The starting design was an antibody Fv whose loops lay across two helices and an adjoining loop of its target, a bacterial four helix bundle protein (possibly one domain of a longer chain). Every structure and outcome described here is a prediction, with no measurement behind it.

Target sequence: MQDFTRLVIWQRSHLLTLNIYRISKKFPKVESMALTYQIGKAAYSIPTNIAGGCERKTTPQLKSFLNIAAGSAAELHYQLILFKDLLYLPRAISEELIQEILEIKK

Starting design: VH: QITLKESGPTLVKPTQTLTLTCTFSGFSLDYWFVSISWIRQPPGKALEWLALIDQNDNKHNNPSLKSRLTVTKDTSKNQVVLTMTNMDPVDTATYYCARRDITEDDFYWGQGTLVTVSS VL: DIQMTQSPSSLSTSVGDRVTITCRASQGINIFLAWYQQKPGKAPKLLIYEASSLKSGVASRFSGSGSGTDFTFTISSLQPEDVATYFCQQNLEPELTFGQGTKLEIK

Backbone model:
Amino acid sequence: MQDFTRLVIWQRSHLLTLNIYRISKKFPKVESMALTYQIGKAAYSIPTNIAGGCERKTTPQLKSFLNIAAGSAAELHYQLILFKDLLYLPRAISEELIQEILEIKK
Amino acid sequence: QITLKESGPTLVKPTQTLTLTCTFSGFSLDYWFVSISWIRQPPGKALEWLALIDQNDNKHNNPSLKSRLTVTKDTSKNQVVLTMTNMDPVDTATYYCARRDITEDDFYWGQGTLVTVSS
Amino acid sequence: DIQMTQSPSSLSTSVGDRVTITCRASQGINIFLAWYQQKPGKAPKLLIYEASSLKSGVASRFSGSGSGTDFTFTISSLQPEDVATYFCQQNLEPELTFGQGTKLEIK
């Protein structure tokens, strides 16, 4: 079993998740419950499934967890584009987060 | 404690190039959402944003001054440098560097340095 | 870029009076507006961020409101130490823009 805390991809996705939660506090309250829940879930699913995959003993099981992580990364990417276009976030924040999710998807 | 300080010449002749250095401490330009801006204020007039550089080396220059401005950073020295070419008396102003983290309520200004452009 | 139009340009009033300053953005900026106080020879001091949030350590007589394009800054009871110039600033776009300033004086 591999220590997931040493994986660069987990470390980057964990930091990304922390920063998503920091910015979610700035969302307009009228929509914040649904939006905060959705973007937070997409964000933390990435490092969660990387960690879960590290506990698997077979390659198919590991790939299944990594596929879920990749799907969550794509969902988060779309949500960041949406929030940028809705003016929920300053443009610099949106662009920095999108740059990082693109690196993580690689 | 976050600090920023502007340094460079206080008197520049017309047509010369101005070089100002912002030396900072208490943070890193490698942090997420952190940027350094250069902002000036002519005596008795409004603040005017000049340029910005962020952690990813993305640079933004005021379009009206774009060809005159260069901003660079040296993170090992905790410095950001502004270069502004072809100075004119209308460029006389107090020049500030400012650190900003746009996810927090932090916007820290240097003390400013007055640059006078005259013969 | 986003232009910030501030009014009035100057204001003279008495200690204890309520002061109101307005700022209008040329396009929607949601709540991404800050208010600054600047005294002569000093760098600007942040008072209000995100349109209505009071910065830590700032007196409660200062407040802000608004969203979209129209924003208001208020001093509920003017004190002698509040004599300064006040600016709004948008921070939706990285290309920062500032209001022209309002010079506040005491009669």

Residues are numbered sequentially along each chain, not by an antibody convention. Heavy-chain Trp32 and Phe33 rested on the helical face around target Asn19, Glu96 and Leu97. In the third heavy-chain loop, Ile102 touched target Ile93, while its polar neighbors engaged target Arg22 and Lys26. The light chain covered the target stretch from Leu87 to Arg91. Each candidate was compared with the template, meaning the best design up to that point.

The first candidate changed heavy-chain Ile102 to Arg and came out behind in the prediction. Isoleucine had packed against target Ile93, but the arginine variant could not be placed reliably. A charged group probably sat poorly against this nonpolar patch.

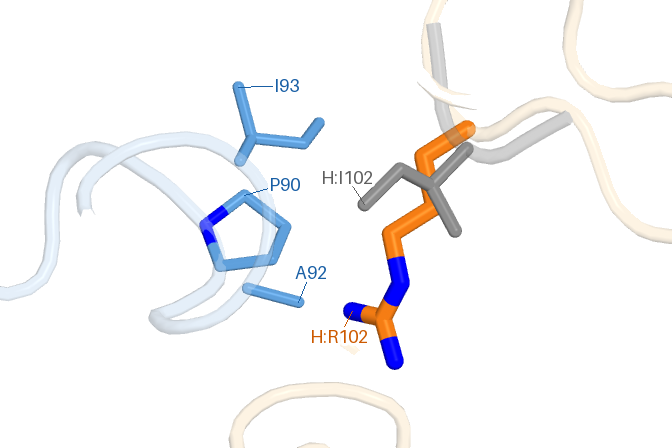
Heavy-chain Ile102 to Arg beside target Pro90, Ala92 and Ile93, with the old side chain gray, the new one orange and target residues blue. Each close-up shows one of several predicted models, with close polar atoms joined by dashes; only those that persist from model to model count as bonds in the text.

Swapping heavy-chain Trp32 to His was predicted to weaken binding. The indole had spanned both helices, touching target Leu15, Asn19, Glu96, Leu97 and Glu100. No dependable structure emerged with histidine, though its more polar ring may have been a poor match for this partly hydrophobic surface.

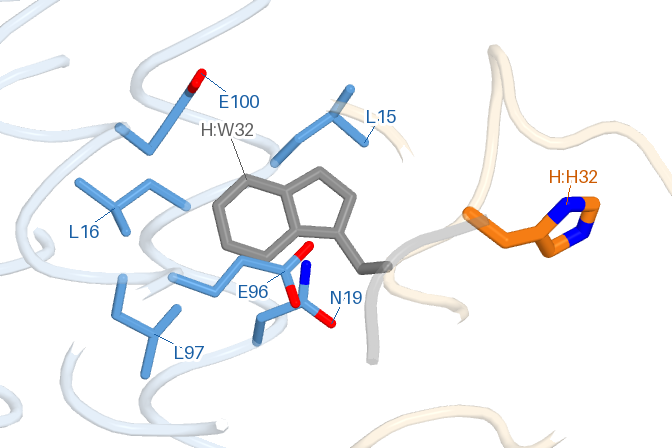
Heavy-chain Trp32 to His, with target Leu15, Asn19, Glu96, Leu97 and Glu100.

Light-chain Asn30 to Ile, in the first light-chain loop, was disfavored by the calculation. The asparagine had formed a hydrogen bond to the backbone of target Leu87, which a hydrocarbon side chain cannot do. That loss was a plausible cause, although the variant's position on the target remained uncertain.

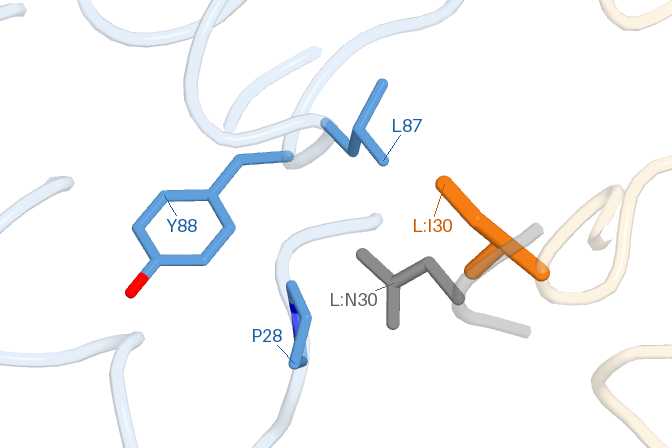
Light-chain Asn30 to Ile near target Pro28, Leu87 and Tyr88.

Changing light-chain Glu93 to Asp left predicted affinity about the same. The shorter acid kept the salt bridge to target Arg91 but no longer packed against it. Light-chain Leu92 took up packing on that arginine, while heavy-chain Trp32 and Asn56 reached target Leu16 and Gln99, respectively. Either acid seemed able to supply the charge, and the starting design remained the template.

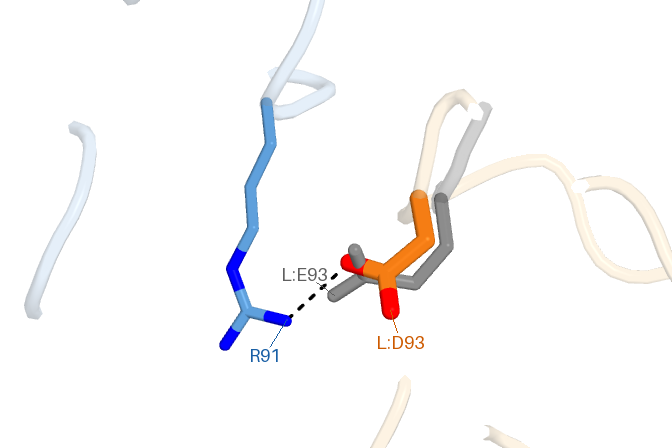
Light-chain Glu93 to Asp opposite target Arg91.

The next candidate combined heavy-chain Ile102 to Trp with light-chain Leu92 to Ile, and it came out ahead in the prediction. Where isoleucine had met only target Ile93, the broad indole also covered Pro90 and Ala92. Light-chain Ile92 behaved as leucine had, packing on target Leu87 and forming a backbone-to-backbone hydrogen bond with Arg91. Contacts also appeared between heavy-chain Trp32 and target Leu16, and between heavy-chain Asn56 and target Gln99. This comparison alone could not divide the credit, and both swaps entered the template.

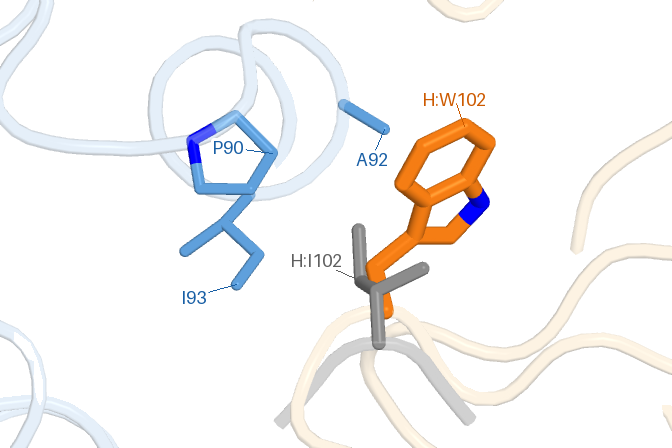
Heavy-chain Ile102 to Trp against target Pro90, Ala92 and Ile93.

Returning light-chain Ile92 to Leu made no appreciable difference to the prediction. The position kept its contacts, and heavy-chain Thr103 added packing on target Arg22. Since either isomer served, the preceding gain could be assigned to heavy-chain Trp102, probably through its wider nonpolar coverage. The template kept light-chain Ile92.

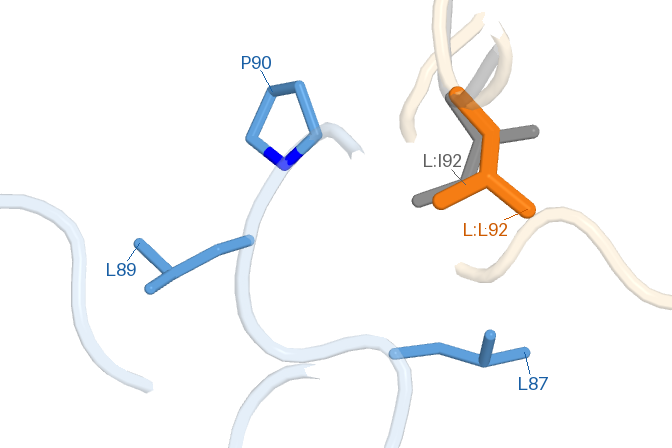
Light-chain Ile92 to Leu beside target Leu87, Leu89 and Pro90.

When light-chain Asn30 to Val was paired with light-chain Glu95 to Tyr, predicted affinity decreased sharply. The swaps removed both the amide that bonded to the backbone of target Leu87 and an acid that formed a salt bridge with target Arg91. The resulting complex could not be modelled with confidence. Losing these polar links was a likely explanation, but the share of each was unknown.

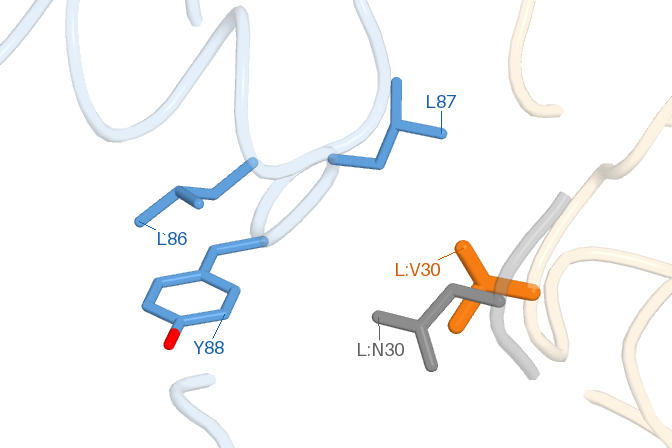
Light-chain Asn30 to Val near target Leu86, Leu87 and Tyr88.

With heavy-chain Trp32 to Leu, the design fell behind in the prediction. Leucine still touched target Asn19 and Glu96 but did not reach Leu15, Leu16, Leu97 or Glu100. Heavy-chain Gln55 also lost its hydrogen bond and packing with target Glu96, and heavy-chain Asp54 came close to that like-charged residue. The poorer surroundings of this glutamate may have contributed to the result.

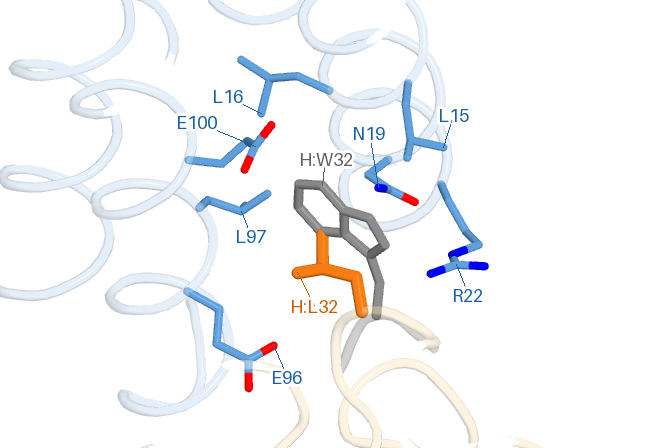
Heavy-chain Trp32 to Leu among target Leu15, Leu16, Asn19, Glu96, Leu97 and Glu100.

A candidate carrying heavy-chain Trp102 to Phe and light-chain Glu93 to Val was predicted to weaken binding. The phenyl ring kept target Pro90 and Ile93, left Ala92, and picked up Ile23, Lys26 and Leu89. Valine still lay against target Arg91 but could not form the salt bridge. Elsewhere, heavy-chain Asp54 approached target Glu96 and heavy-chain Trp32 lost target Leu16. With the ring still well packed, the missing charge was a reasonable suspect, though neither swap was tested alone.

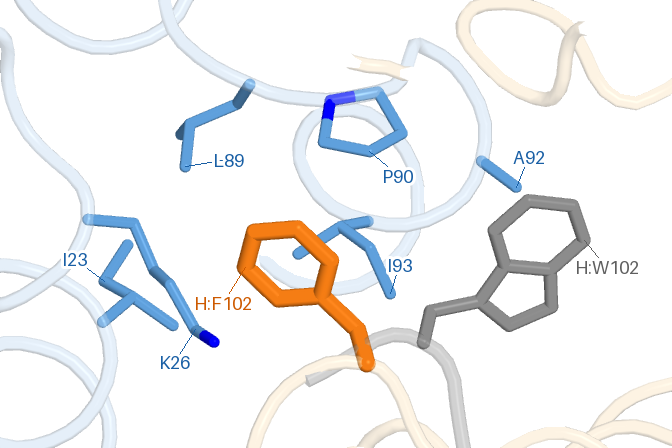
Heavy-chain Trp102 to Phe, with target Ile23, Lys26, Leu89, Pro90, Ala92 and Ile93.

After light-chain Pro94 to Ala, predicted affinity decreased. The proline ring had leaned on target Arg91, whereas alanine made no lasting contact with the target. The swap apparently gave up an interaction and supplied nothing in its place.

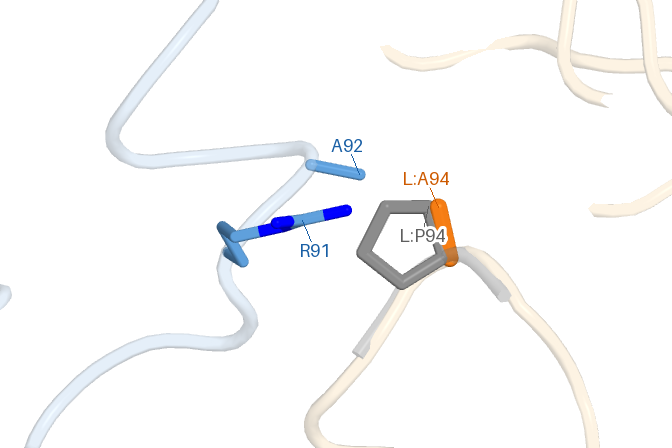
Light-chain Pro94 to Ala next to target Arg91 and Ala92.

Light-chain Ile92 to Ala came out level with the template in the calculation. Even a methyl group touched target Leu87, and the main-chain hydrogen bond to target Arg91 persisted. Light-chain Asn30 and Phe32 also gained packing on that leucine. Side-chain bulk seemed to matter little where the backbone made the polar contact, and the swap was not carried forward.

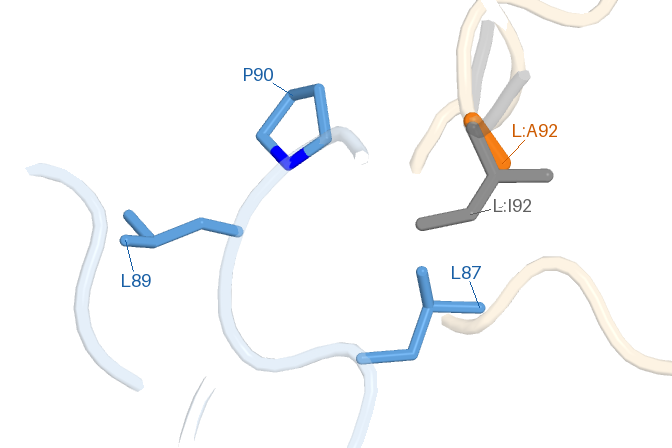
Light-chain Ile92 to Ala beside target Leu87, Leu89 and Pro90.

Heavy-chain Thr103 to Leu was predicted to strengthen binding. In the template, threonine had offered a hydrogen bond to target Arg22. Leucine instead settled among target Arg22, Ile23, Lys25, Lys26 and Ile93, with a backbone hydrogen bond to Lys26, and heavy-chain Asp105 gained a salt bridge to the same lysine. Arginine and lysine have long hydrocarbon stems, which together with the isoleucines probably made a good seat for a nonpolar side chain. This candidate became the template.

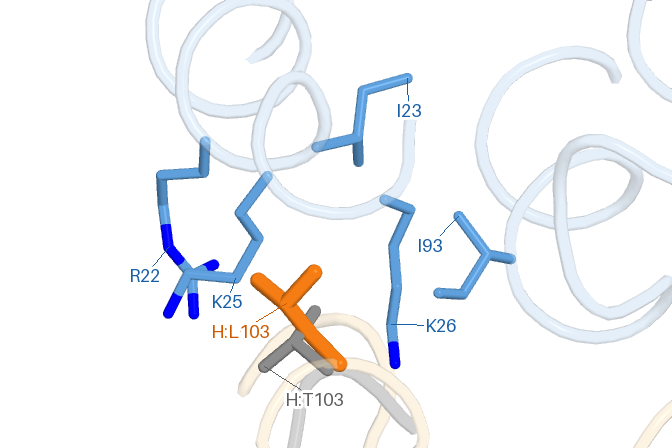
Heavy-chain Thr103 to Leu among target Arg22, Ile23, Lys25, Lys26 and Ile93.

Heavy-chain Tyr31 to Thr, in the first heavy-chain loop, was favored by the calculation. Both the large aromatic residue and its small replacement only grazed target Glu96, so the contacts did not explain the gain. The swap joined the template.

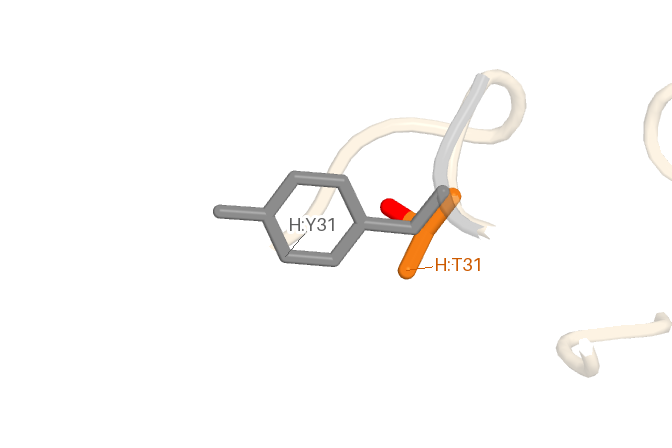
Heavy-chain Tyr31 to Thr, with no target residue near enough to be drawn.

Together, heavy-chain Gln55 to Tyr and light-chain Ile92 to Val came out behind in the prediction. Tyrosine stayed against target Glu96 but lacked glutamine's hydrogen bond. Valine kept the earlier contacts, adding packing on target Arg91 and a backbone hydrogen bond with target Ala92. Light-chain Pro94 also reached that alanine, while heavy-chain Trp102 lost target Pro90. Given the tolerance already seen at light-chain position 92, the lost bond to Glu96 was the likelier cause, although the pairing left this unproven.

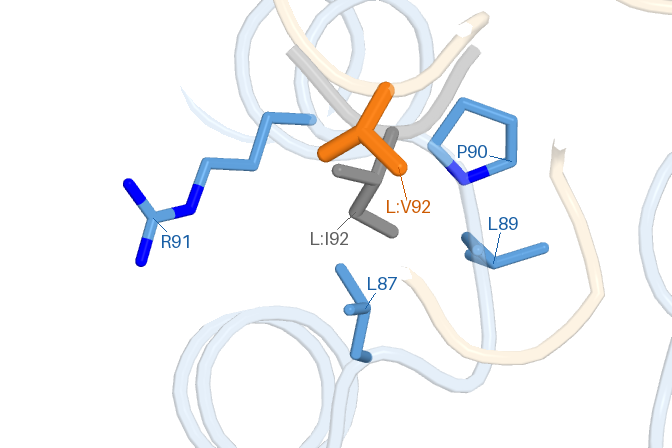
Light-chain Ile92 to Val, with target Leu87, Leu89, Pro90 and Arg91.

On swapping heavy-chain Trp32 to Ile, predicted affinity was essentially unchanged. Isoleucine touched only target Asn19 and Glu96, much as leucine had in an earlier template. Heavy-chain Phe33 lost its packing on target Asn19, and heavy-chain Gln55 its packing on target Glu96. The glutamine's hydrogen bond survived this time, which may have mattered, but the contacts did not fully explain why so much packing could be spared. The template retained tryptophan.

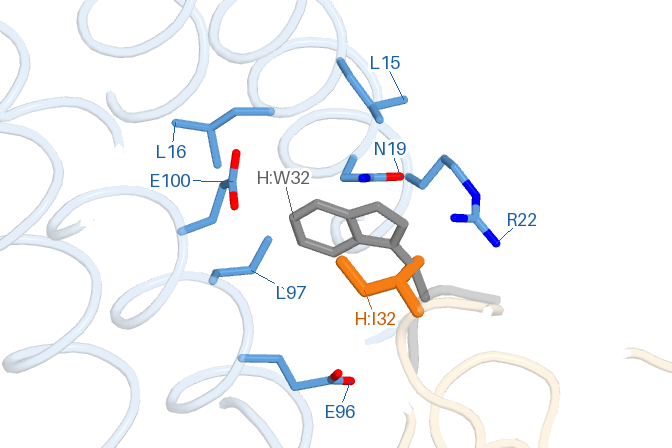
Heavy-chain Trp32 to Ile facing target Leu15, Asn19, Glu96, Leu97 and Glu100.

Light-chain Pro94 to Lys was neither favored nor disfavored by the calculation. Lysine gave up the contact with target Arg91 but lay along target Ala92 and Glu95, forming a salt bridge with the latter. Unlike alanine, it appeared to replace what it removed. Heavy-chain Asp54 also no longer sat close to target Glu96. The template stayed as it was.

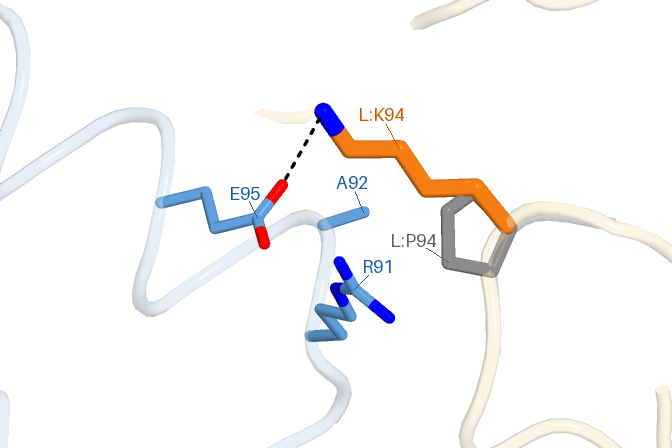
Light-chain Pro94 to Lys near target Arg91, Ala92 and Glu95.

The best design of the series carried heavy-chain Tyr31 to Thr, Ile102 to Trp and Thr103 to Leu, along with the apparently neutral light-chain Leu92 to Ile. It came out far ahead of the starting design in the prediction, and its interface was modelled with moderate confidence.

Final design: VH: QITLKESGPTLVKPTQTLTLTCTFSGFSLDTWFVSISWIRQPPGKALEWLALIDQNDNKHNNPSLKSRLTVTKDTSKNQVVLTMTNMDPVDTATYYCARRDWLEDDFYWGQGTLVTVSS VL: DIQMTQSPSSLSTSVGDRVTITCRASQGINIFLAWYQQKPGKAPKLLIYEASSLKSGVASRFSGSGSGTDFTFTISSLQPEDVATYFCQQNIEPELTFGQGTKLEIK

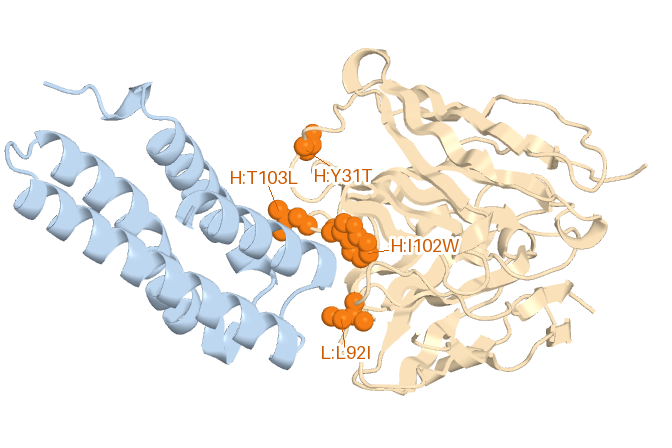
The whole final complex, with the target pale blue, the binder pale orange and the side chains that differ from the start shown as orange spheres.

Against this target, the predictions favored substantial nonpolar side chains in the third heavy-chain loop: tryptophan at 102 over target Pro90, Ala92 and Ile93, and leucine at 103 between the target's isoleucines and basic side chains. Heavy-chain Trp32 and Phe33 covered the neighboring helical face, with isoleucine tolerated at 32, and threonine was preferred to tyrosine at heavy-chain 31 for no evident structural reason.

Around that center, the favored designs kept polar partners: light-chain Asn30 for the backbone of target Leu87, heavy-chain Gln55 for target Glu96, and acids at light-chain 93 and 95 for target Arg91. The case for the glutamine and the acids rested largely on paired swaps. Light-chain 92 accepted leucine, isoleucine or alanine, and light-chain 94 accepted proline or lysine, both of which reached the target. The calculations argued against arginine at heavy-chain 102, histidine or leucine at heavy-chain 32, alanine at light-chain 94, and trading those polar partners for aliphatic or aromatic side chains.